Student: The target is a bacterial protein tyrosine phosphatase: MNYSILFICTGNICRSPMAEGLFQKITEDDEASFDVRSAGVATGGGQGPSKYTLDILKEEGIDLSSNKSQFLDRELIDWASHIFTMSASHLYTVNKMFPDVAEKTFLVTEFCDNELITRQDVPDPYGGNRNEYEHTRDLLNESLPSLVNFIKTNI

The starting binder is a nanobody, numbered sequentially along its chain: QVQLQESGGGLVQAGGSLRLSCAASGRGDLLRAIGWYRQAPGKERELVATIYGGAIPKYADSVRGRFTIARDNAKNTVYLQMNSLNPEDTAVYYCNAYRFDYWEPRFVFYWGQGTQVTVSS

This is the structural model for those sequences.
């Protein structure tokens, strides 16, 4: 099975590149093929991920230094089999921009087993210190494995 | 806009079985998840089982292997098959569901009135 996974945040430099990298890592040995990208709902594009996002990913064995931010467009929407947003506000925005994809668009924490995290926004670490980015990583690490199970059982 | 109606509760001896059902009326087609919580006397309400739009069931550890949840999307109805019941399963069982509200971006939760399950020793 081939899956096309798209992660969404605002600027595509902090949260969604981190989700992209972490998801690639946890799925690299899976029997199914996962093609993973990320995008932003408010970006001019062409920017690399933030320093702390790159540093944290590198410590996890993931190099996204060549990634560039991109604006969410129809091509990406049509390419994606599943779209995961960092916040309820992003979920709203994506469905307003592209009403036809509501059935494949979800909050990244929606299926998490941890009741303190499930259906919560992943807070924007932009402008914060490394601890705030580590919090983002921890929320994603708790949530992303549940997405793998959801994706593979979603017919 | 959505109303949940439980049925199937009752009195059963330990080791027995019951099947609960929860029918969603109104705009039940908008529900992203539907499932069951329970509340025993003097305790907080706790998750029993839920099933998501992707058909992945999730179970509390205390019921795994004994309870099975299934969804009939055509009827917007969820069933909870409860086997190997013991007295600690005695509780009011509530149907619960949620949807995403696109006008006020948030998750909206719905609860049924509850159905009593009593397991005698």
């Amino acid at each position: 099975m081939n899956y096309s996974i798209l992660f969404i945040c605002t600027g595509n430099i902090c949260r969604s590149p981190m989700a992209e990298g972490l998801f690639q890592k946890i799925t690299e040995d899976d029997e199914a093929s996962f093609d993973v990208r990320s995008a932003g709902v408010a970006t001019g594009g062409g920017q690399g991920p933030s320093k702390y996002t790159l540093d944290i990913l590198k410590e996890e064995g993931i190099d996204l230094s060549s990634n560039k931010s991109q604006f969410l467009d129809r091509e990406l929407i049509d390419w994606a089999s599943h779209i995961f947003t960092m916040s309820a506000s992003h979920l709203y925005t994506v469905n307003k921009m592209f009403p036809d994809v509501a059935e494949k668009t979800f909050l990244v924490t929606e299926f998490c087993d941890n009741e303190l995290i499930t259906r919560q926004d992943v807070p924007d670490p932009y402008g914060g210190n490394r601890n705030e980015y580590e919090h983002t990583r921890d929320l994603l690490n708790e949530s992303l494995p549940s997405l793998v199970n959801f994706i593979k059982t979603n017919i | 806009q959505v109303q949940l109606q439980e049925s199937g509760g009752g009195l059963v001896q330990a080791g027995g079985s019951l099947r609960l059902s929860c029918a969603a009326s109104g705009r039940g087609d908008l529900l992203r998840a539907i499932g069951w919580y329970r509340q025993a006397p003097g305790k907080e309400r706790e998750l029993v089982a839920t099933i998501y739009g992707g058909a992945i069931p999730k179970y509390a550890d205390s019921v795994r292997g004994r309870f099975t949840i299934a969804r009939d999307n055509a009827k917007n109805t969820v069933y909870l098959q409860m086997n190997s019941l013991n007295p600690e399963d005695t509780a009011v069982y509530y149907c619960n569901a949620y949807r995403f509200d696109y006008w006020e971006p948030r998750f909206v939760f719905y609860w049924g009135q509850g159905t009593q399950v009593t397991v005698s020793s």

How does it sit?

Tutor: Nothing here is measured in a lab: both the structures and the outcomes are computed predictions. The binder's R32, in CDR1, forms a salt bridge with target E110 and a hydrogen bond to the backbone of target T105. In CDR2, Y52 rests on target F111, I56 lies against target F150 and T153, and K58 pairs with target D113.

CDR3 supplies the rest. Its F100, Y102 and P105 cover a target helix bearing A88, L91, Y92 and N95. Its Y98, F107 and F109 gather around target R119, with Y98 also hydrogen-bonding to target E110 and F107 touching target L107 and E110. This design is our first incumbent, meaning the best so far.

Student: How does a design with F100L and W103L, both in CDR3, stack up against the incumbent?

Tutor: It is predicted to be ahead, and both mutations are kept. L100 holds on to target L91 and Y92 but gives up A88. W103 has no steady contact, and L103 only grazes target Y92. Elsewhere, binder P105 gains target S89, while binder F107 loses E110. Smaller side chains may let the loop settle against the helix, but neither mutation can be credited alone.

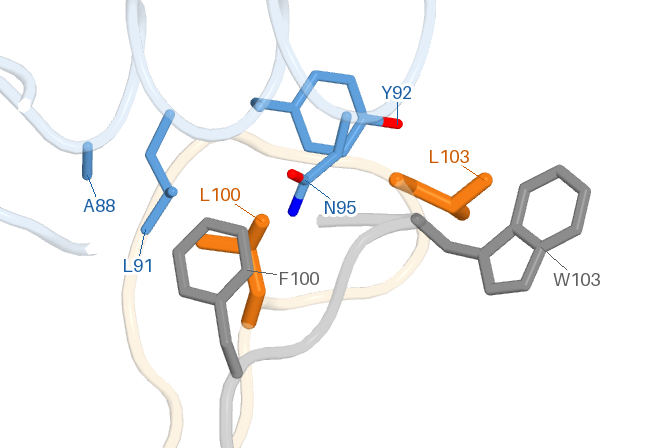
F100L and W103L beside target A88, L91, Y92 and N95, with old side chains gray, new ones orange and target residues blue. These views use one predicted model apiece and draw its polar contacts as dashes; the description keeps to bonds found in a majority of the models.

Student: Does P105F, further along CDR3, improve binding?

Tutor: No, predicted binding is on a par, so proline stays. The phenylalanine keeps target S89 and Y92 and adds A88. Binder Y102 also gains target Y92, but binder F107 loses L91, so the gains may be offset.

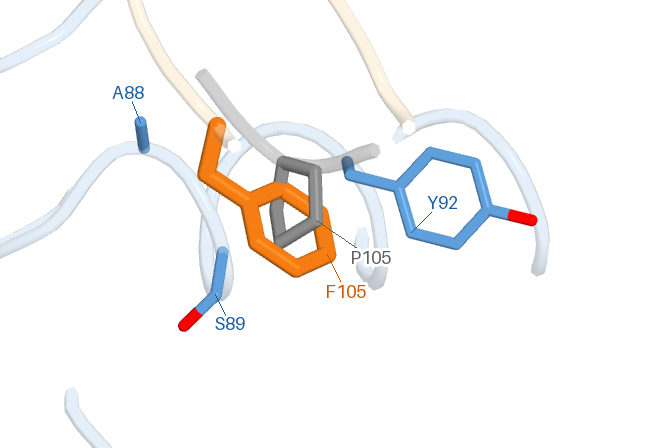
P105F with target A88, S89 and Y92.

Student: Does D101S in CDR3 gain or lose affinity?

Tutor: Neither; computed affinity is conserved, and the incumbent stands. Aspartate and serine both just brush target Y92, which suggests the negative charge does little at this interface.

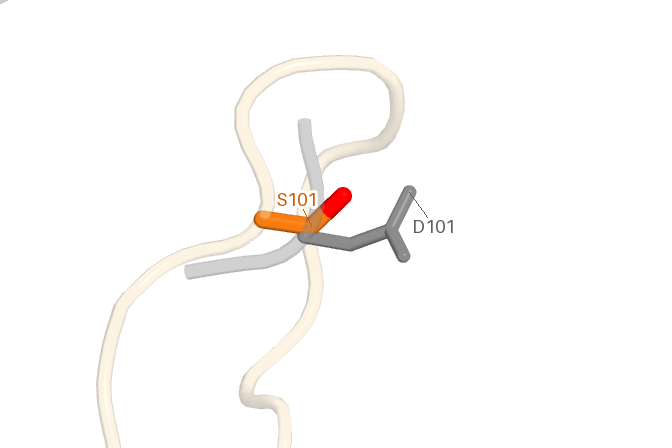
D101S, with no target residue near enough to be drawn.

Student: A colleague thinks R32T, in CDR1, binds more poorly than the incumbent. Is that true?

Tutor: The prediction agrees, by a wide margin. The design has no reliable pose and is dropped. Arginine's long, positive side chain reaches both the carboxylate of target E110 and the backbone of T105. Threonine is short and neutral, so it probably cannot replace either link.

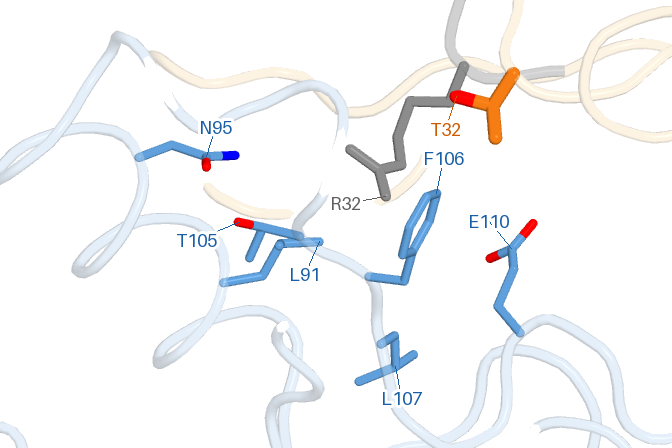
R32T with target L91, N95, T105, F106, L107 and E110.

Student: Where do Y98K and R106Y, together in CDR3, stand against the incumbent?

Tutor: Far behind in predicted binding, so neither is kept. Y98 hydrogen-bonds to target E110 and lies against E110 and R119, whereas R106 only skims target A88. The new design cannot be placed with confidence. Lysine might suit E110, but it removes the ring and puts a positive charge near R119. That makes Y98K the likelier cause, though the pair cannot prove it.

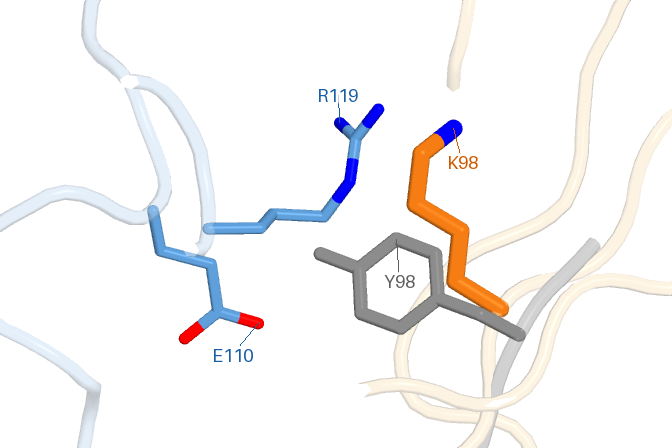
Y98K near target E110 and R119, with the variant laid onto the earlier design's pose.

Student: Is binding improved by Y98Q alone?

Tutor: No, predicted binding falls steeply, again without a trustworthy pose, and Y98 stays. Glutamine can donate a hydrogen bond, but it lacks tyrosine's reach and flat face. I infer that target E110 and R119 need more than a polar partner here.

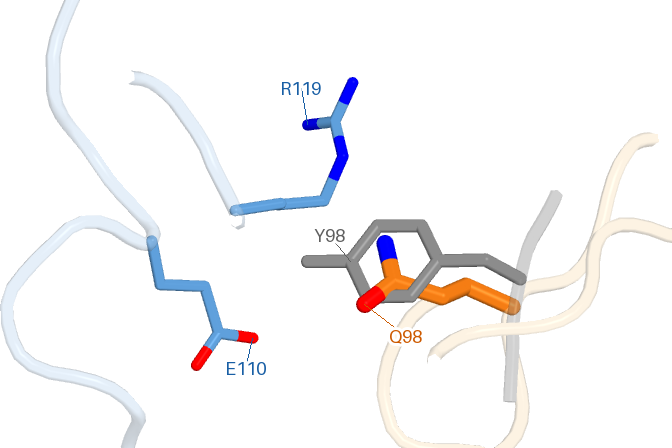
Y98Q with target E110 and R119.

Student: What about G53F in CDR2: is affinity gained or lost?

Tutor: It gains predicted affinity and becomes the incumbent. Glycine has no side chain and no lasting contact, while phenylalanine lies against target E103 and F106. Binder Y52 also picks up target F150, and binder K58 leans on F111. The ring seems to cover unused surface, including an aromatic partner.

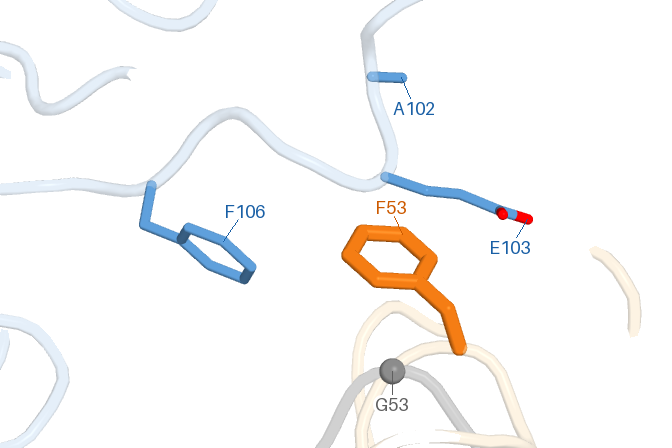
G53F with target A102, E103 and F106.

Student: Am I right to suspect that P105I, back in CDR3, weakens binding?

Tutor: No, it is predicted to bind more strongly, and it is carried forward. Isoleucine keeps proline's contacts with target S89 and Y92 and adds A88. Phenylalanine reaches A88 too, without benefit in the earlier design, so that contact alone is no explanation. A branched aliphatic shape may simply fit this helix better.

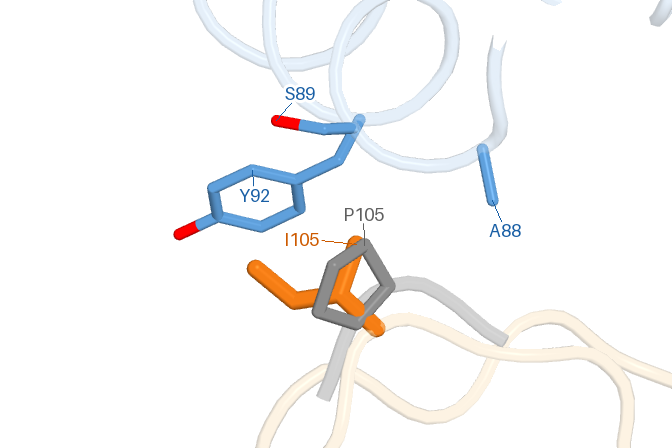
P105I with target A88, S89 and Y92.

Student: How does F53Y in CDR2, combined with L100G in CDR3, compare with the incumbent?

Tutor: It is computed to be far behind, with no dependable pose, and is discarded. Glycine removes the side chain that covers target L91 and Y92 and may loosen the loop. Tyrosine adds a hydroxyl to the ring lying against target E103 and F106. Either or both could be responsible.

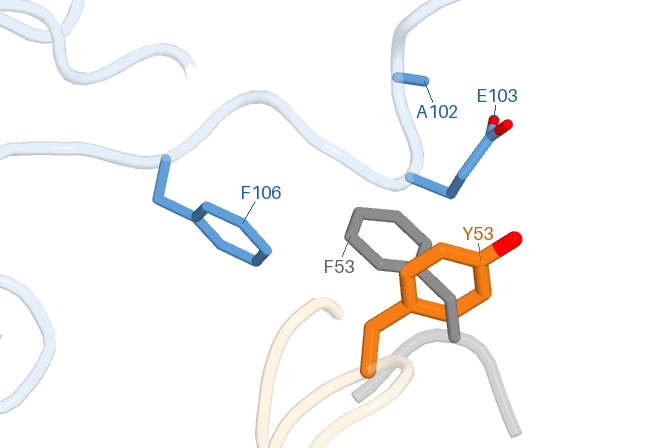
F53Y with target A102, E103 and F106.

Student: Does I56T in CDR2 improve binding?

Tutor: No, predicted binding declines, so I56 remains. In the incumbent it touches target F150 and N154, but threonine keeps only F150, and binder F53 loses target F106. Binder R32 gains target L91, and K58 trades packing on target F111 for a hydrogen bond to its backbone. These apparently do not make up for a smaller, more polar residue beside an aromatic ring.

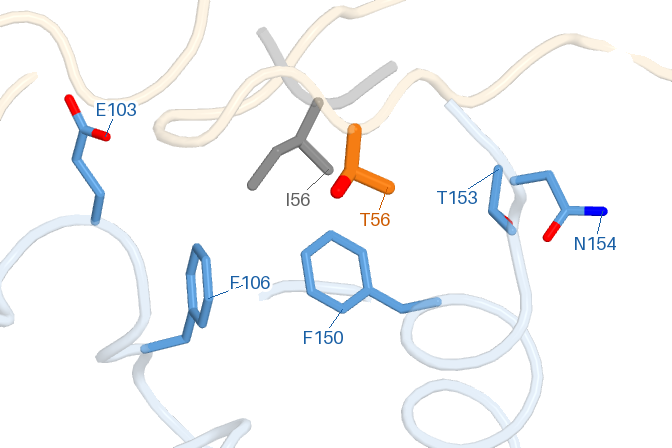
I56T with target E103, F106, F150, T153 and N154.

Student: Does Y52M, in the same loop, gain or lose affinity?

Tutor: It loses affinity in the prediction and is set aside. Tyrosine contacts target F111 and F150, while methionine contacts F111 and F106. Binder K58 makes the same trade at F111, and binder I105 loses target A88. A rigid ring may suit these target phenylalanines better than a flexible chain does.

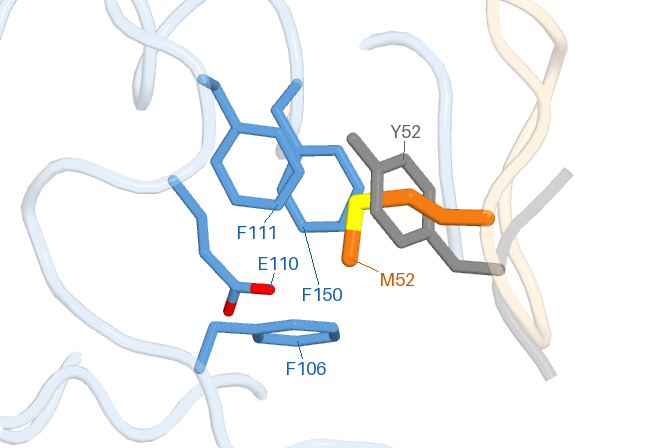
Y52M with target F106, E110, F111 and F150.

Student: My colleague expects I105L in CDR3 to bind more poorly. Does it?

Tutor: No, modelled binding is comparable, and I105 stays. Leucine keeps target S89 and Y92 but loses A88, while the binder's framework residue Y37 gains a hydrogen bond to target R119. Either branched aliphatic residue seems to serve, and touching A88 looks optional.

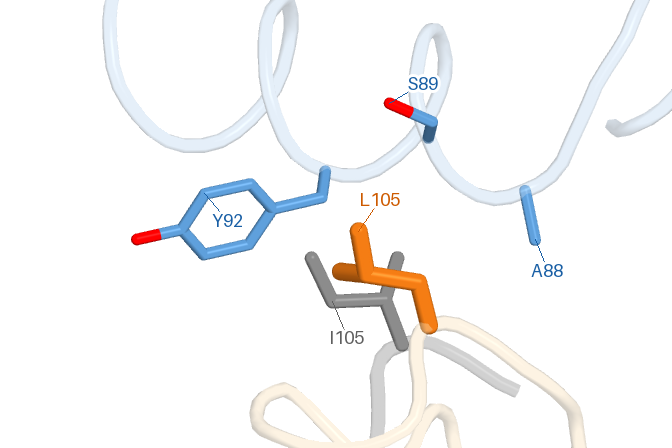
I105L with target A88, S89 and Y92.

Student: How does L100T in CDR3 stack up?

Tutor: Far behind the incumbent in predicted binding, so it is dropped. Leucine presents a hydrophobic surface to target L91 and Y92, and with threonine no convincing pose emerges. Threonine is probably too short and polar to cover that patch.

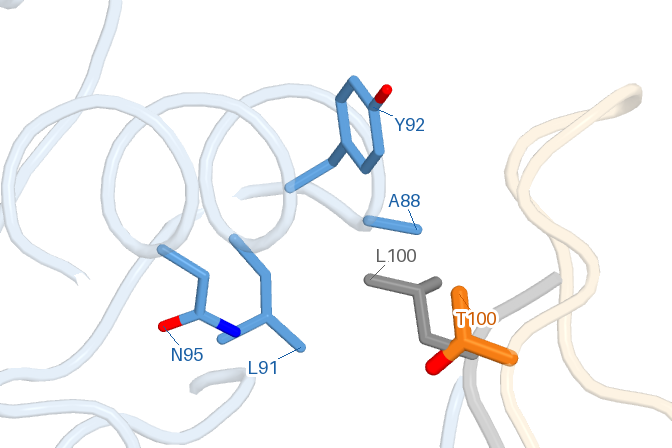
L100T with target A88, L91, Y92 and N95.

Student: And does L100W improve binding?

Tutor: No, predicted binding declines sharply, and leucine stays. Tryptophan keeps target L91 and Y92 and adds A88, but binder I105 loses target S89 and binder F107 loses L91. K58 again switches from packing on target F111 to bonding with its backbone. The bulky ring may push neighbouring residues off the helix. With threonine also faring badly, this position seems to have a narrow size range.

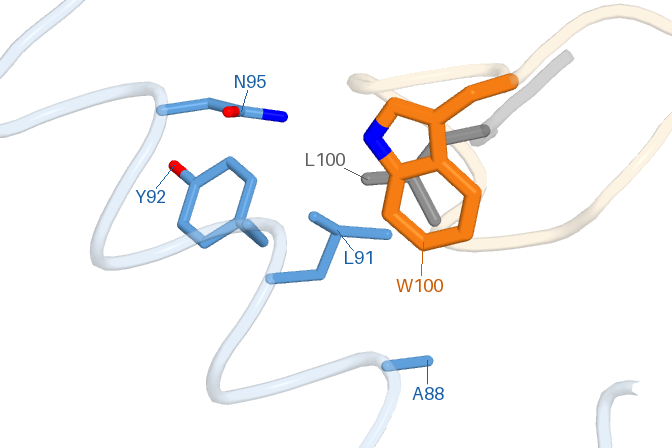
L100W with target A88, L91, Y92 and N95.

Student: Is affinity gained or lost with G54T in CDR2?

Tutor: Gained, by the prediction, making this the new incumbent. Glycine makes no steady contact, whereas threonine rests on target F106. Binder Y37 now touches and hydrogen-bonds to target E115, K58 makes its switch at F111, and I105 loses target A88. Since that switch also appears in poorer designs, the added cover on F106 and the link to E115 are more plausible reasons.

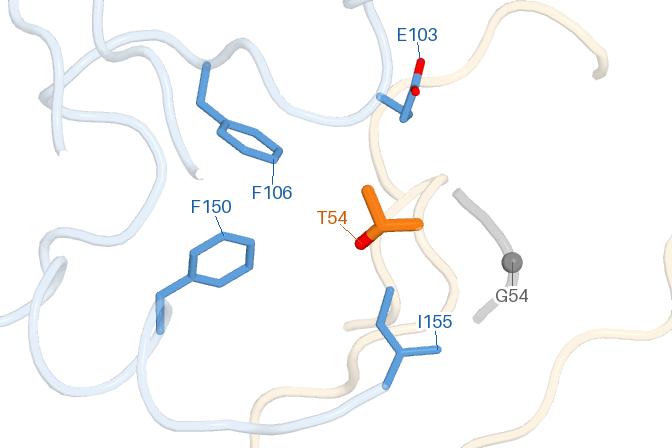
G54T with target E103, F106, F150 and I155, with the old binder laid onto the new pose.

Student: Is it true that F107I, in CDR3, binds more poorly?

Tutor: Yes, much more poorly in the prediction, so F107 is retained. Its ring spans target L91, L107, E110 and R119, and the isoleucine design has no credible pose. Hydrophobicity alone appears insufficient. A broad ring can probably bridge the leucines and lie against the arginine as isoleucine cannot.

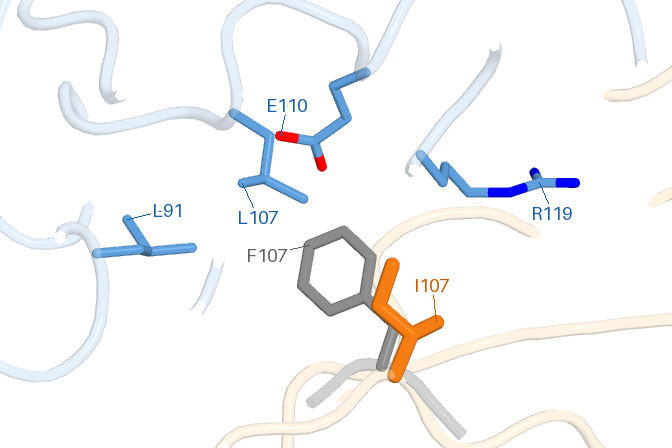
F107I with target L91, L107, E110 and R119.

Student: Where does F53Y stand on its own?

Tutor: Far behind in computed binding, so F53 stays. Phenylalanine contacts target A102, E103 and F106, but tyrosine keeps only E103, and binder Y37 loses its hold on target E115. The hydroxyl may lack room or a partner, displacing the ring. This mutation could therefore account for the earlier result with L100G, leaving glycine's own effect unknown.

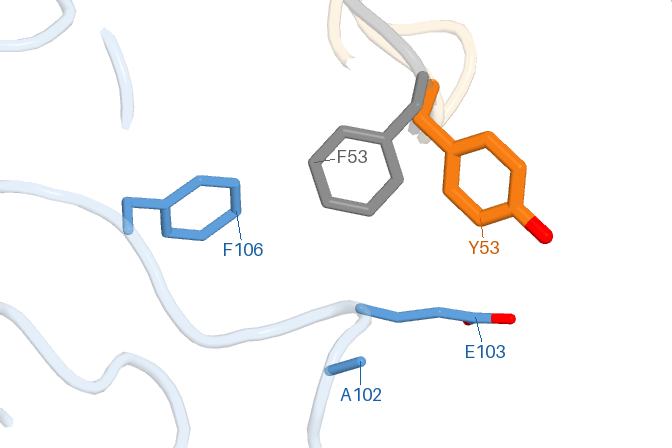
F53Y alone, with target A102, E103 and F106.

Student: Does R106K in CDR3 improve binding?

Tutor: No, expected binding is on a par, and the incumbent stands. Both side chains are positive and only graze target A88, so the exchange alters little at the interface.

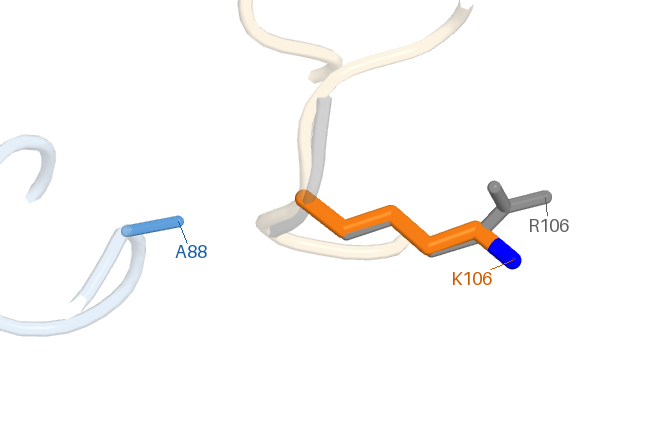
R106K with target A88.

Student: Which design is best overall?

Tutor: The one carrying G53F, G54T, F100L, W103L and P105I: QVQLQESGGGLVQAGGSLRLSCAASGRGDLLRAIGWYRQAPGKERELVATIYFTAIPKYADSVRGRFTIARDNAKNTVYLQMNSLNPEDTAVYYCNAYRLDYLEIRFVFYWGQGTQVTVSS

It is predicted to bind far better than the starting design, with a confidently modelled interface.

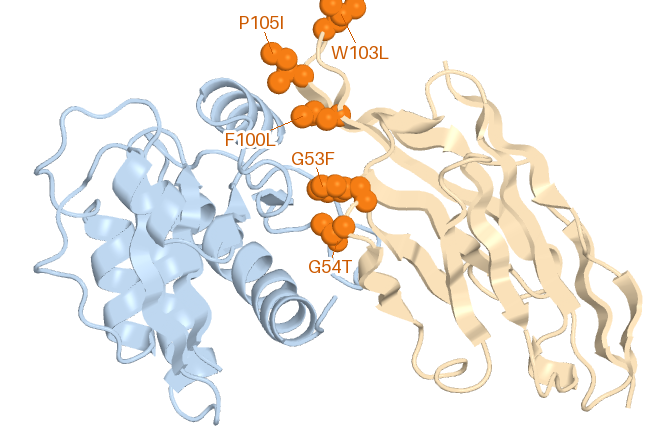
The whole final complex, with the target pale blue, the binder pale orange and side chains that differ from the start as orange spheres.

Student: What does this target want from a binder?

Tutor: Around target E110 and R119, the predictions favor keeping the binder's R32 for its reach and charge, Y98 for its ring and hydroxyl, and F107 for its broad face. Against target F106, F111 and F150, they favor Y52, F53, T54 and I56, a largely aromatic and hydrophobic cover. On the helix carrying target L91 and Y92, they favor leucine at binder position 100 and isoleucine or leucine at 105.

Binder positions 101 and 106 tolerate D101S and R106K. Binder Y37, K58, Y102 and F109 also make contacts, but their importance is untested.

The predictions argue against shortening R32, removing the rings at 52, 98 or 107, adding a hydroxyl to F53, or putting threonine at 56 or 100. They also disfavor tryptophan at 100, where extra bulk seems to cost its neighbours their fit.